Q: What are the two sequences?

A: The target is a bacterial PilZ domain-containing protein, or possibly one domain of it: MKHPNGKGSNDRRKFPRVAVVSDIVEPIVLRYAQDKNSKSEFIPKHLQAQPAVLMNLSAGGMQLITFLAPPHAKIFKMTLTIPGLDRVPVQGRVVRVSKKGETYVVGIEFTKIAMKYQKRITQMAHDDVDCNTRLSLGLPEACVPDCSFHALCTKPQKAPHWPRKG

The starting design is an 81-residue minibinder: MTRIIADGYRYTRVPIGDYRIIPVYEGDVPVAVFVLEVDARGRVRPRPRARQASPDSMTPAEFERAYREAVADVRAEVRAR

The predicted pose of the binder on its target:
Amino acid sequence: MKHPNGKGSNDRRKFPRVAVVSDIVEPIVLRYAQDKNSKSEFIPKHLQAQPAVLMNLSAGGMQLITFLAPPHAKIFKMTLTIPGLDRVPVQGRVVRVSKKGETYVVGIEFTKIAMKYQKRITQMAHDDVDCNTRLSLGLPEACVPDCSFHALCTKPQKAPHWPRKG
Amino acid sequence: MTRIIADGYRYTRVPIGDYRIIPVYEGDVPVAVFVLEVDARGRVRPRPRARQASPDSMTPAEFERAYREAVADVRAEVRAR
């Protein structure tokens, strides 16, 4: 059969099943936690933290722009802090590294993240999509007070502020 | 404008057209300048670029020059459109 079994064309389960927070440009610090159970995983001091930019985020992973290429497939621990997510411990694995000039675009798959943070990120992604839907419909009150994406939002239609729970 | 990312890191975000220029500091030491192009919804376009300080750090004068050059380059690109 010269029908390549629709390898690329029939792999439809890849579209679009993961809610992704993608309306962001958020500087972060990629901070490696030292694993006390793995003495061979020593990270030099100048590599213990580096600035990066978070480009998208889902319950299953994230995509970053970094200055240094982490080893592919290496599992490491880090803490994610962005507006709306305070000091979230994650364990991740580098699944993709692509050099772009003086930087790298890095895909990270989460191997460990607490369920409460998975739920929070999923809700942020859903609220971002709902906001975009309301905007596409021309609704004048697209920004709603219970939006979990609000702390990250940079859209021009963003309401000035909502009370924060601290 | 200035936002604290984590212990000792801070940044600002300077919009110029579809670009965001993001100088980053560790304390008072400049460590990076990101130059990112975003779409109308604020997402980074597929081919981002950035400039990093040297492996250790830049002097304040070197950083200021790199930052001014990044701003000038971005403004020229915006005008060429």

All structures and outcomes here are computed predictions, not measurements, and real binding may differ.

Q: Where does the binder sit?

A: On a largely hydrophobic face of target strands, including V25, P27, V29, P51, V53, M55 and I65, with F67 in an adjoining loop and acidic D23 and E26 nearby. Each round changes the current lead, which at first is the starting design.

Q: I'm thinking about I22H and F34E, in binder strands 4 and 5. Worth it?

A: Probably not; binding is predicted to fall sharply. I22 rests on target P27, and F34 covers target P51, A52, V53 and F67. The variant has no reliable placement. Both changes put polar groups against nonpolar surface, a likely cost, though their shares can't be separated.

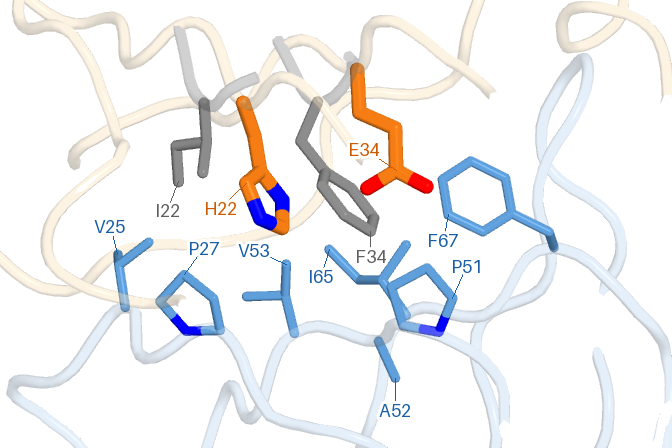
F34E and I22H laid onto the earlier pose near target P27, P51, V53 and F67, with old side chains gray, new ones orange and target residues blue. Dashes in these pictures mark polar contacts in a single prediction; only those that persist from model to model count as bonds in the text.

Q: Is the variant with V31T and F34Y, both in strand 5, predicted to bind more strongly?

A: No, it appears to bind more weakly. V31 only grazes target P51, while F34 lies within the hydrophobic patch. Each change introduces a hydroxyl that may lack a partner there, but the predicted pose is too uncertain to tell.

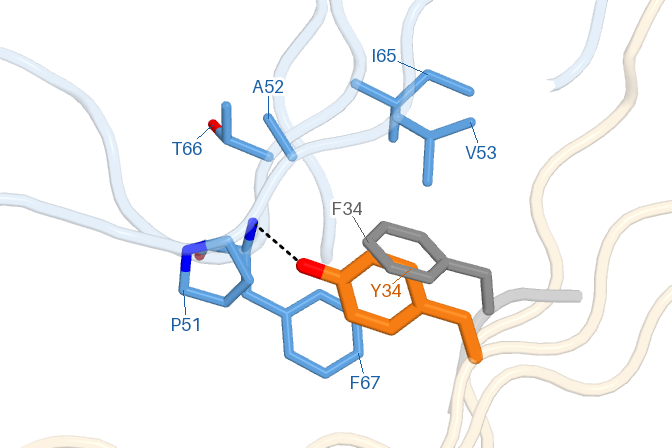
F34Y with target P51, A52, V53, I65, T66 and F67.

Q: What would you expect from I21V in strand 4, with Q52L and M58A in loops?

A: Expect roughly unchanged binding. Binder positions 21 and 58 make no lasting contact before or after, and leucine meets target F67 as glutamine does. The pose shifts and binder E26 gains a salt bridge to target K45, with no net benefit. The lead stays.

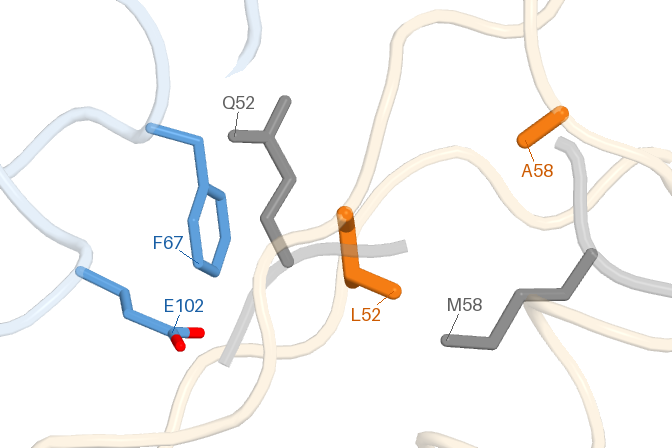
Q52L and M58A with target F67 and E102.

Q: Are F34V and V38I in strand 5, plus R43S in strand 6, worth making?

A: Probably not; predicted binding falls. Valine has less reach than the F34 ring, and serine cannot reproduce the salt bridge from R43 to target D23. V38 only brushes target V25. With no dependable pose for the variant, the cause stays open.

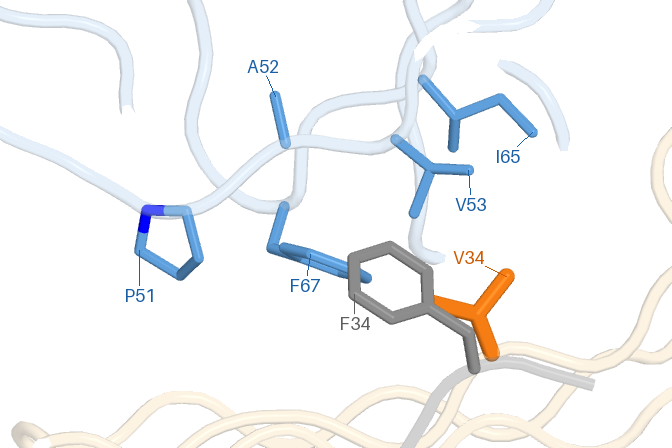
F34V with target P51, A52, V53, I65 and F67.

Q: Do I5D, Y11F and F34Q, in strands 1, 2 and 5, strengthen predicted binding?

A: No, it appears weaker, and the pose is unresolved. I5 lies against target P27, I28 and V29, a poor setting for a charge. Y11F removes the hydroxyl that presumably makes the hydrogen bond to target E26, and F34Q puts an amide on the hydrophobic patch. Any of these could contribute.

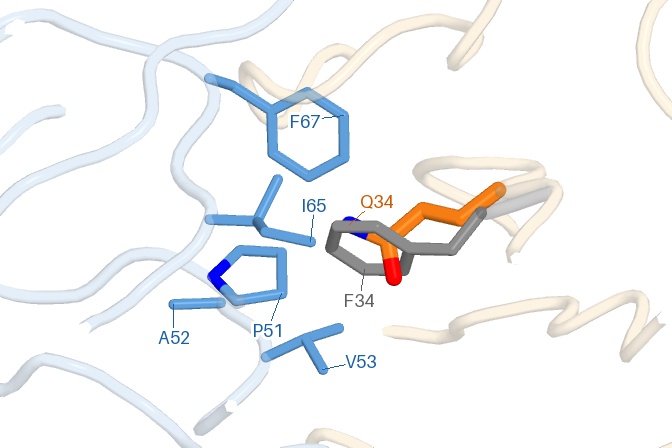
F34Q laid onto the earlier pose, with target P51, A52, V53, I65 and F67.

Q: What should I expect from L36E in strand 5 and R47N in a loop?

A: Much weaker binding, likely. L36 touches target V53, whereas R47 has no stable partner. The variant finds no convincing pose. A carboxylate against valine is the likelier problem, although neither change is tried alone.

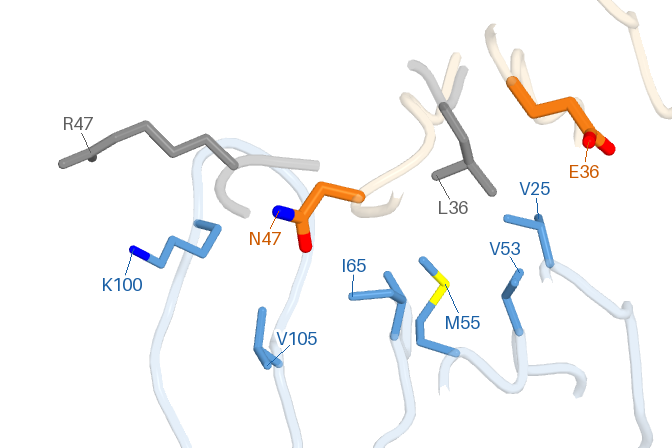
L36E and R47N with target V25, V53, M55, I65, K100 and V105.

Q: How about R3K in strand 1? Worth it?

A: Not for binding; no real change is expected. Lysine keeps the charge but loses a glancing contact with target P83. The pose shifts and binder Y11 loses its hydrogen bond to target E26, which suggests neither contact is crucial. The lead is unchanged.

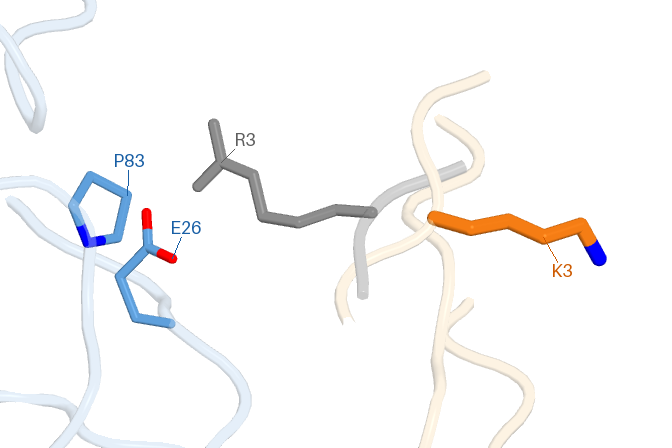
R3K with target E26 and P83.

Q: Is a variant with A32V in strand 5, plus M1Q and D56L in loops, predicted to bind more strongly?

A: Yes, it appears to, and it becomes the current lead. A32 touches only target F67, while the larger valine also reaches target P51. In the shifted pose, binder V31 settles against that proline too, and binder E26 pairs with target K45. Positions 1 and 56 stay off the interface. Fuller hydrophobic packing is a plausible reason, but the gain belongs to the three changes together.

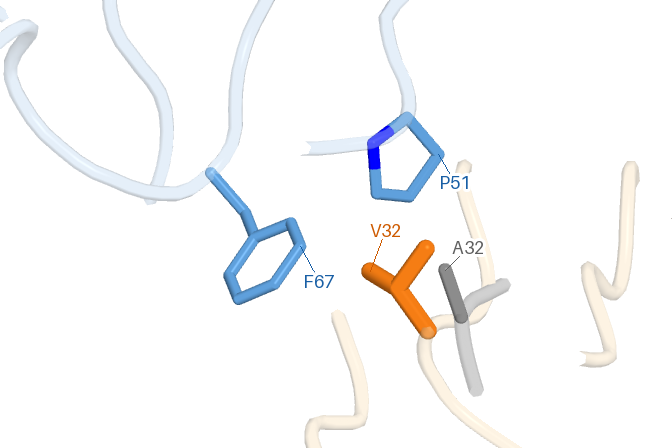
A32V with target P51 and F67.

Q: What would you expect from the loop change R47D alone?

A: Stronger binding, probably, so it carries forward. Neither side chain holds a steady contact with the target, and the bridge from binder E26 to target K45 disappears. The contacts don't explain this gain.

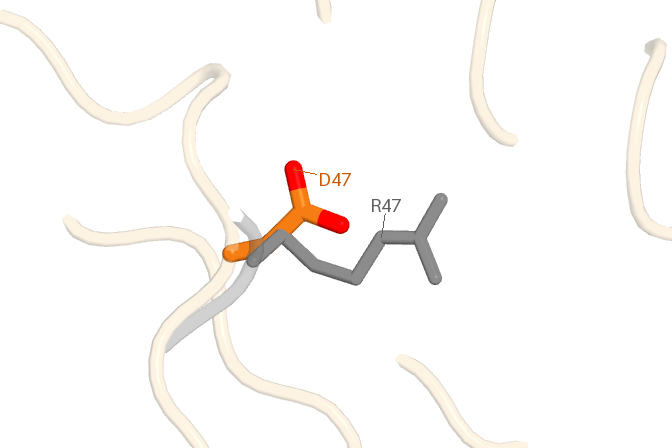
R47D, with no target residue close enough to be drawn.

Q: I'm considering F34L by itself. Worth it?

A: Probably not; a large drop in binding is predicted. In the current lead, F34 spans target P51, A52, V53, I65 and F67. With leucine, no trustworthy pose emerges. Since leucine is also hydrophobic, the site seems to need the ring's broad, flat shape.

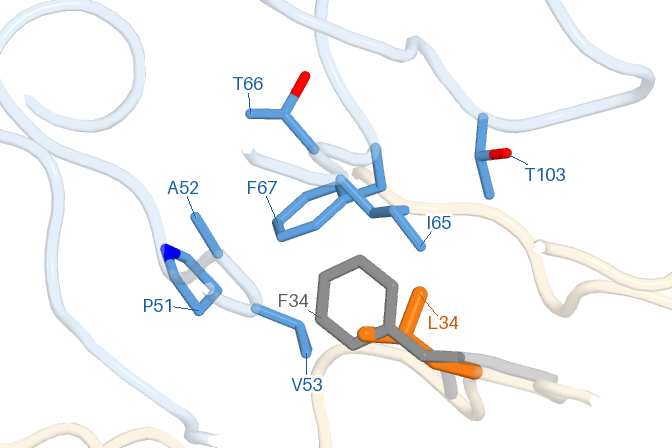
F34L with target P51, A52, V53, I65, T66, F67 and T103.

Q: Do R13T in a loop, R20V in strand 4 and L36W in strand 5 improve predicted binding?

A: No, it appears far weaker, with no clear placement. R13 hydrogen-bonds to the backbone of target V25 and forms a salt bridge with target E26. R20 leans on target V25, and L36 on target V53 and I65. Shortening the arginines may forfeit their contacts, and tryptophan may crowd its site.

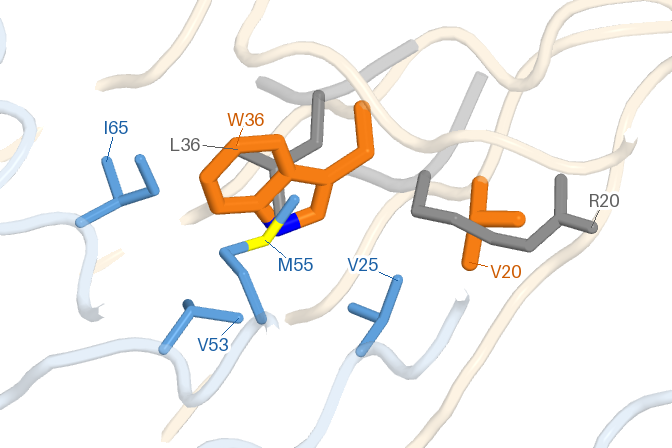
L36W and R20V with target V25, V53, M55 and I65.

Q: What would you expect from V24I in strand 4 and S54N in a loop?

A: Expect stronger binding, probably; both join the current lead. Binder position 24 meets target P51 before and after, and position 54 has no regular partner. Isoleucine's extra carbon may fit the proline more snugly, but the contacts don't establish which change helps.

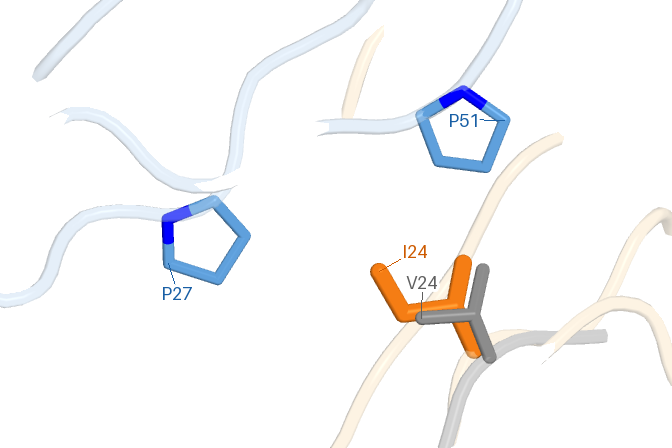
V24I with target P27 and P51.

Q: Would A6D in strand 1 and I24L be worth trying?

A: Probably not; binding is predicted to fall steeply. Position 6 trades a faint contact with target V29 for a salt bridge to target R31. Leucine still touches target P51, but the pose moves. Its different branching may fit less well, or the aspartate may pull the binder out of place.

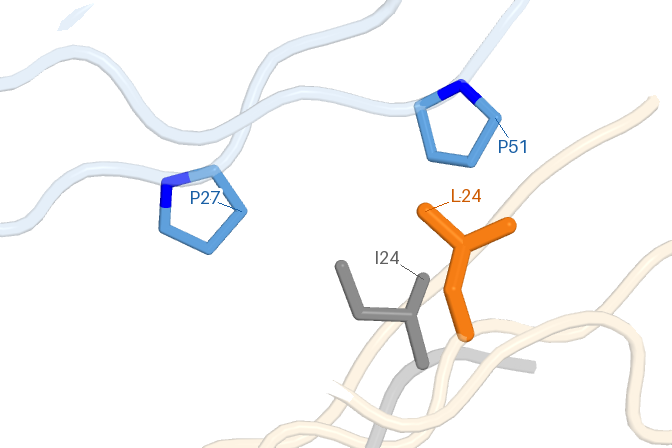
I24L with target P27 and P51.

Q: Is the variant with V29H and E37R in strand 5, plus Q52Y in a loop, predicted to bind more strongly?

A: No, it appears to bind much more weakly. Binder positions 29 and 37 have no steady target contact either way. Tyrosine keeps glutamine's contact with target F67 and adds target L68, while the pose shifts and binder I22 reaches target V25. These added contacts don't account for the loss.

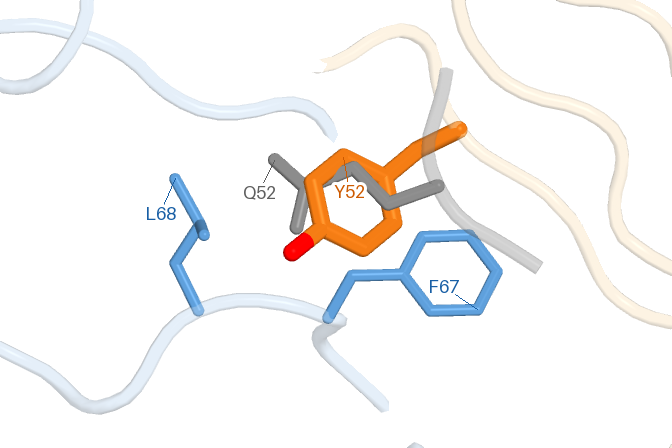
Q52Y with target F67 and L68.

Q: What should I expect from R13Y together with F34L?

A: Far weaker binding, likely. Tyrosine rests on target V25 but loses arginine's backbone hydrogen bond and its bridge to target E26. In the shifted pose, leucine retains only target V53 from the stretch F34 covers, which now includes target T66. That fits the earlier result for F34L alone, though R13Y may add to the cost.

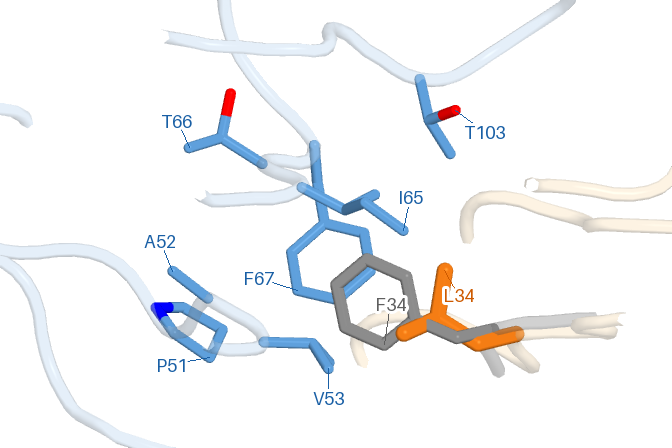
F34L with target P51, A52, V53, I65, T66, F67 and T103.

Q: Are E26Y in strand 4, Q52Y and E69D in helix 1 worth making?

A: Probably not; predicted binding drops. The pose shifts, the previously unengaged binder position 26 meets target H46, and binder Y9 hydrogen-bonds to that histidine's backbone. Y52 again adds target L68 to F67, and position 69 stays clear of the target. The new contacts leave the decline unexplained.

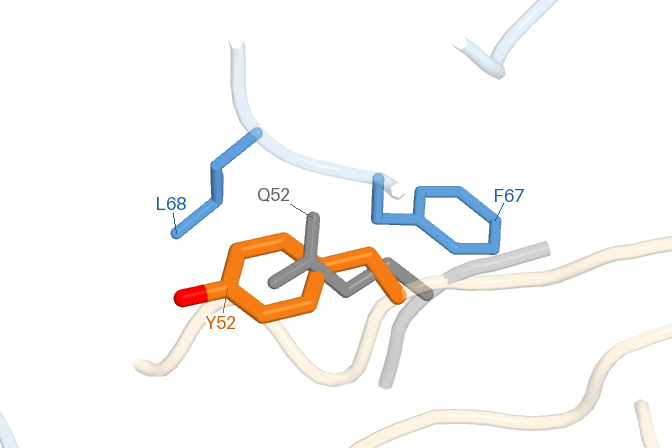
Q52Y beside target F67 and L68.

Q: Is Q52Y alone predicted to strengthen binding?

A: No, binding appears weaker. Tyrosine touches target F67 and L68, and binder E26 comes against target K45. Leucine seems tolerated at position 52, albeit alongside other changes, so the ring may be too bulky or rigid for this spot.

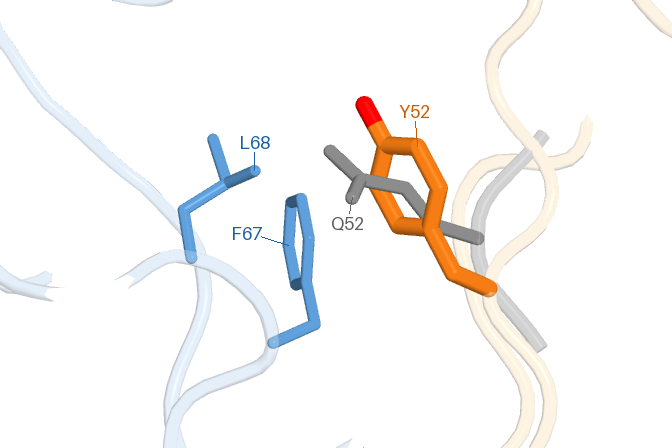
Q52Y and target residues F67 and L68.

Q: Which design comes out best overall?

A: The lead from round 12, carrying M1Q, V24I, A32V, R47D, S54N and D56L. It is predicted to bind far better than the start, with a confidently modelled interface: QTRIIADGYRYTRVPIGDYRIIPIYEGDVPVVVFVLEVDARGRVRPDPRARQANPLSMTPAEFERAYREAVADVRAEVRAR

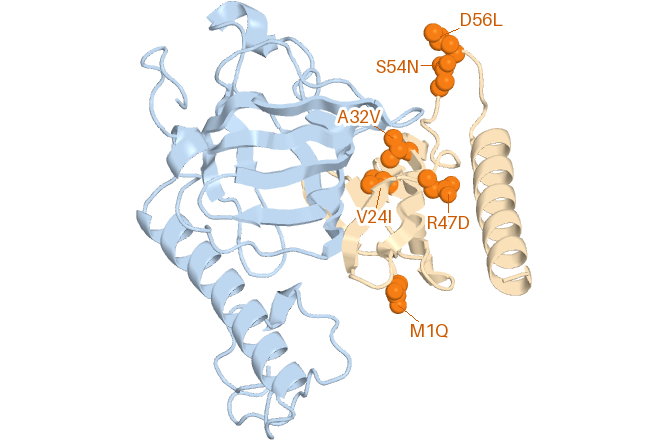
The final complex, target pale blue and binder pale orange, with side chains that differ from the start as orange spheres.

Q: So what does this target want from a binder?

A: The predictions favor a closely fitted hydrophobic surface built around binder F34, whose ring covers target P51 to V53 and I65 to F67. Every variant replacing it fares worse. Around it, the best design uses medium-sized nonpolar side chains: I24 on target P51, V32 on target F67 and L36 on target V53. Binder I5, Y9, Y11 and I22 cover target P27 to V29, while binder V44 meets target V25 and M55, and binder P46 meets target I65, K100 and V105.

Charges complement that surface, with binder R13 bridging to target E26 and binder D7 to target R31. Aspartate is favored over arginine at binder position 47, for unclear reasons.

The predictions argue against tyrosine at binder position 52 and, less directly, against polar groups on the hydrophobic face, tryptophan at 36 or replacing R13. They favor fit over extra contacts, since a new salt bridge or a larger ring can accompany weaker predicted binding.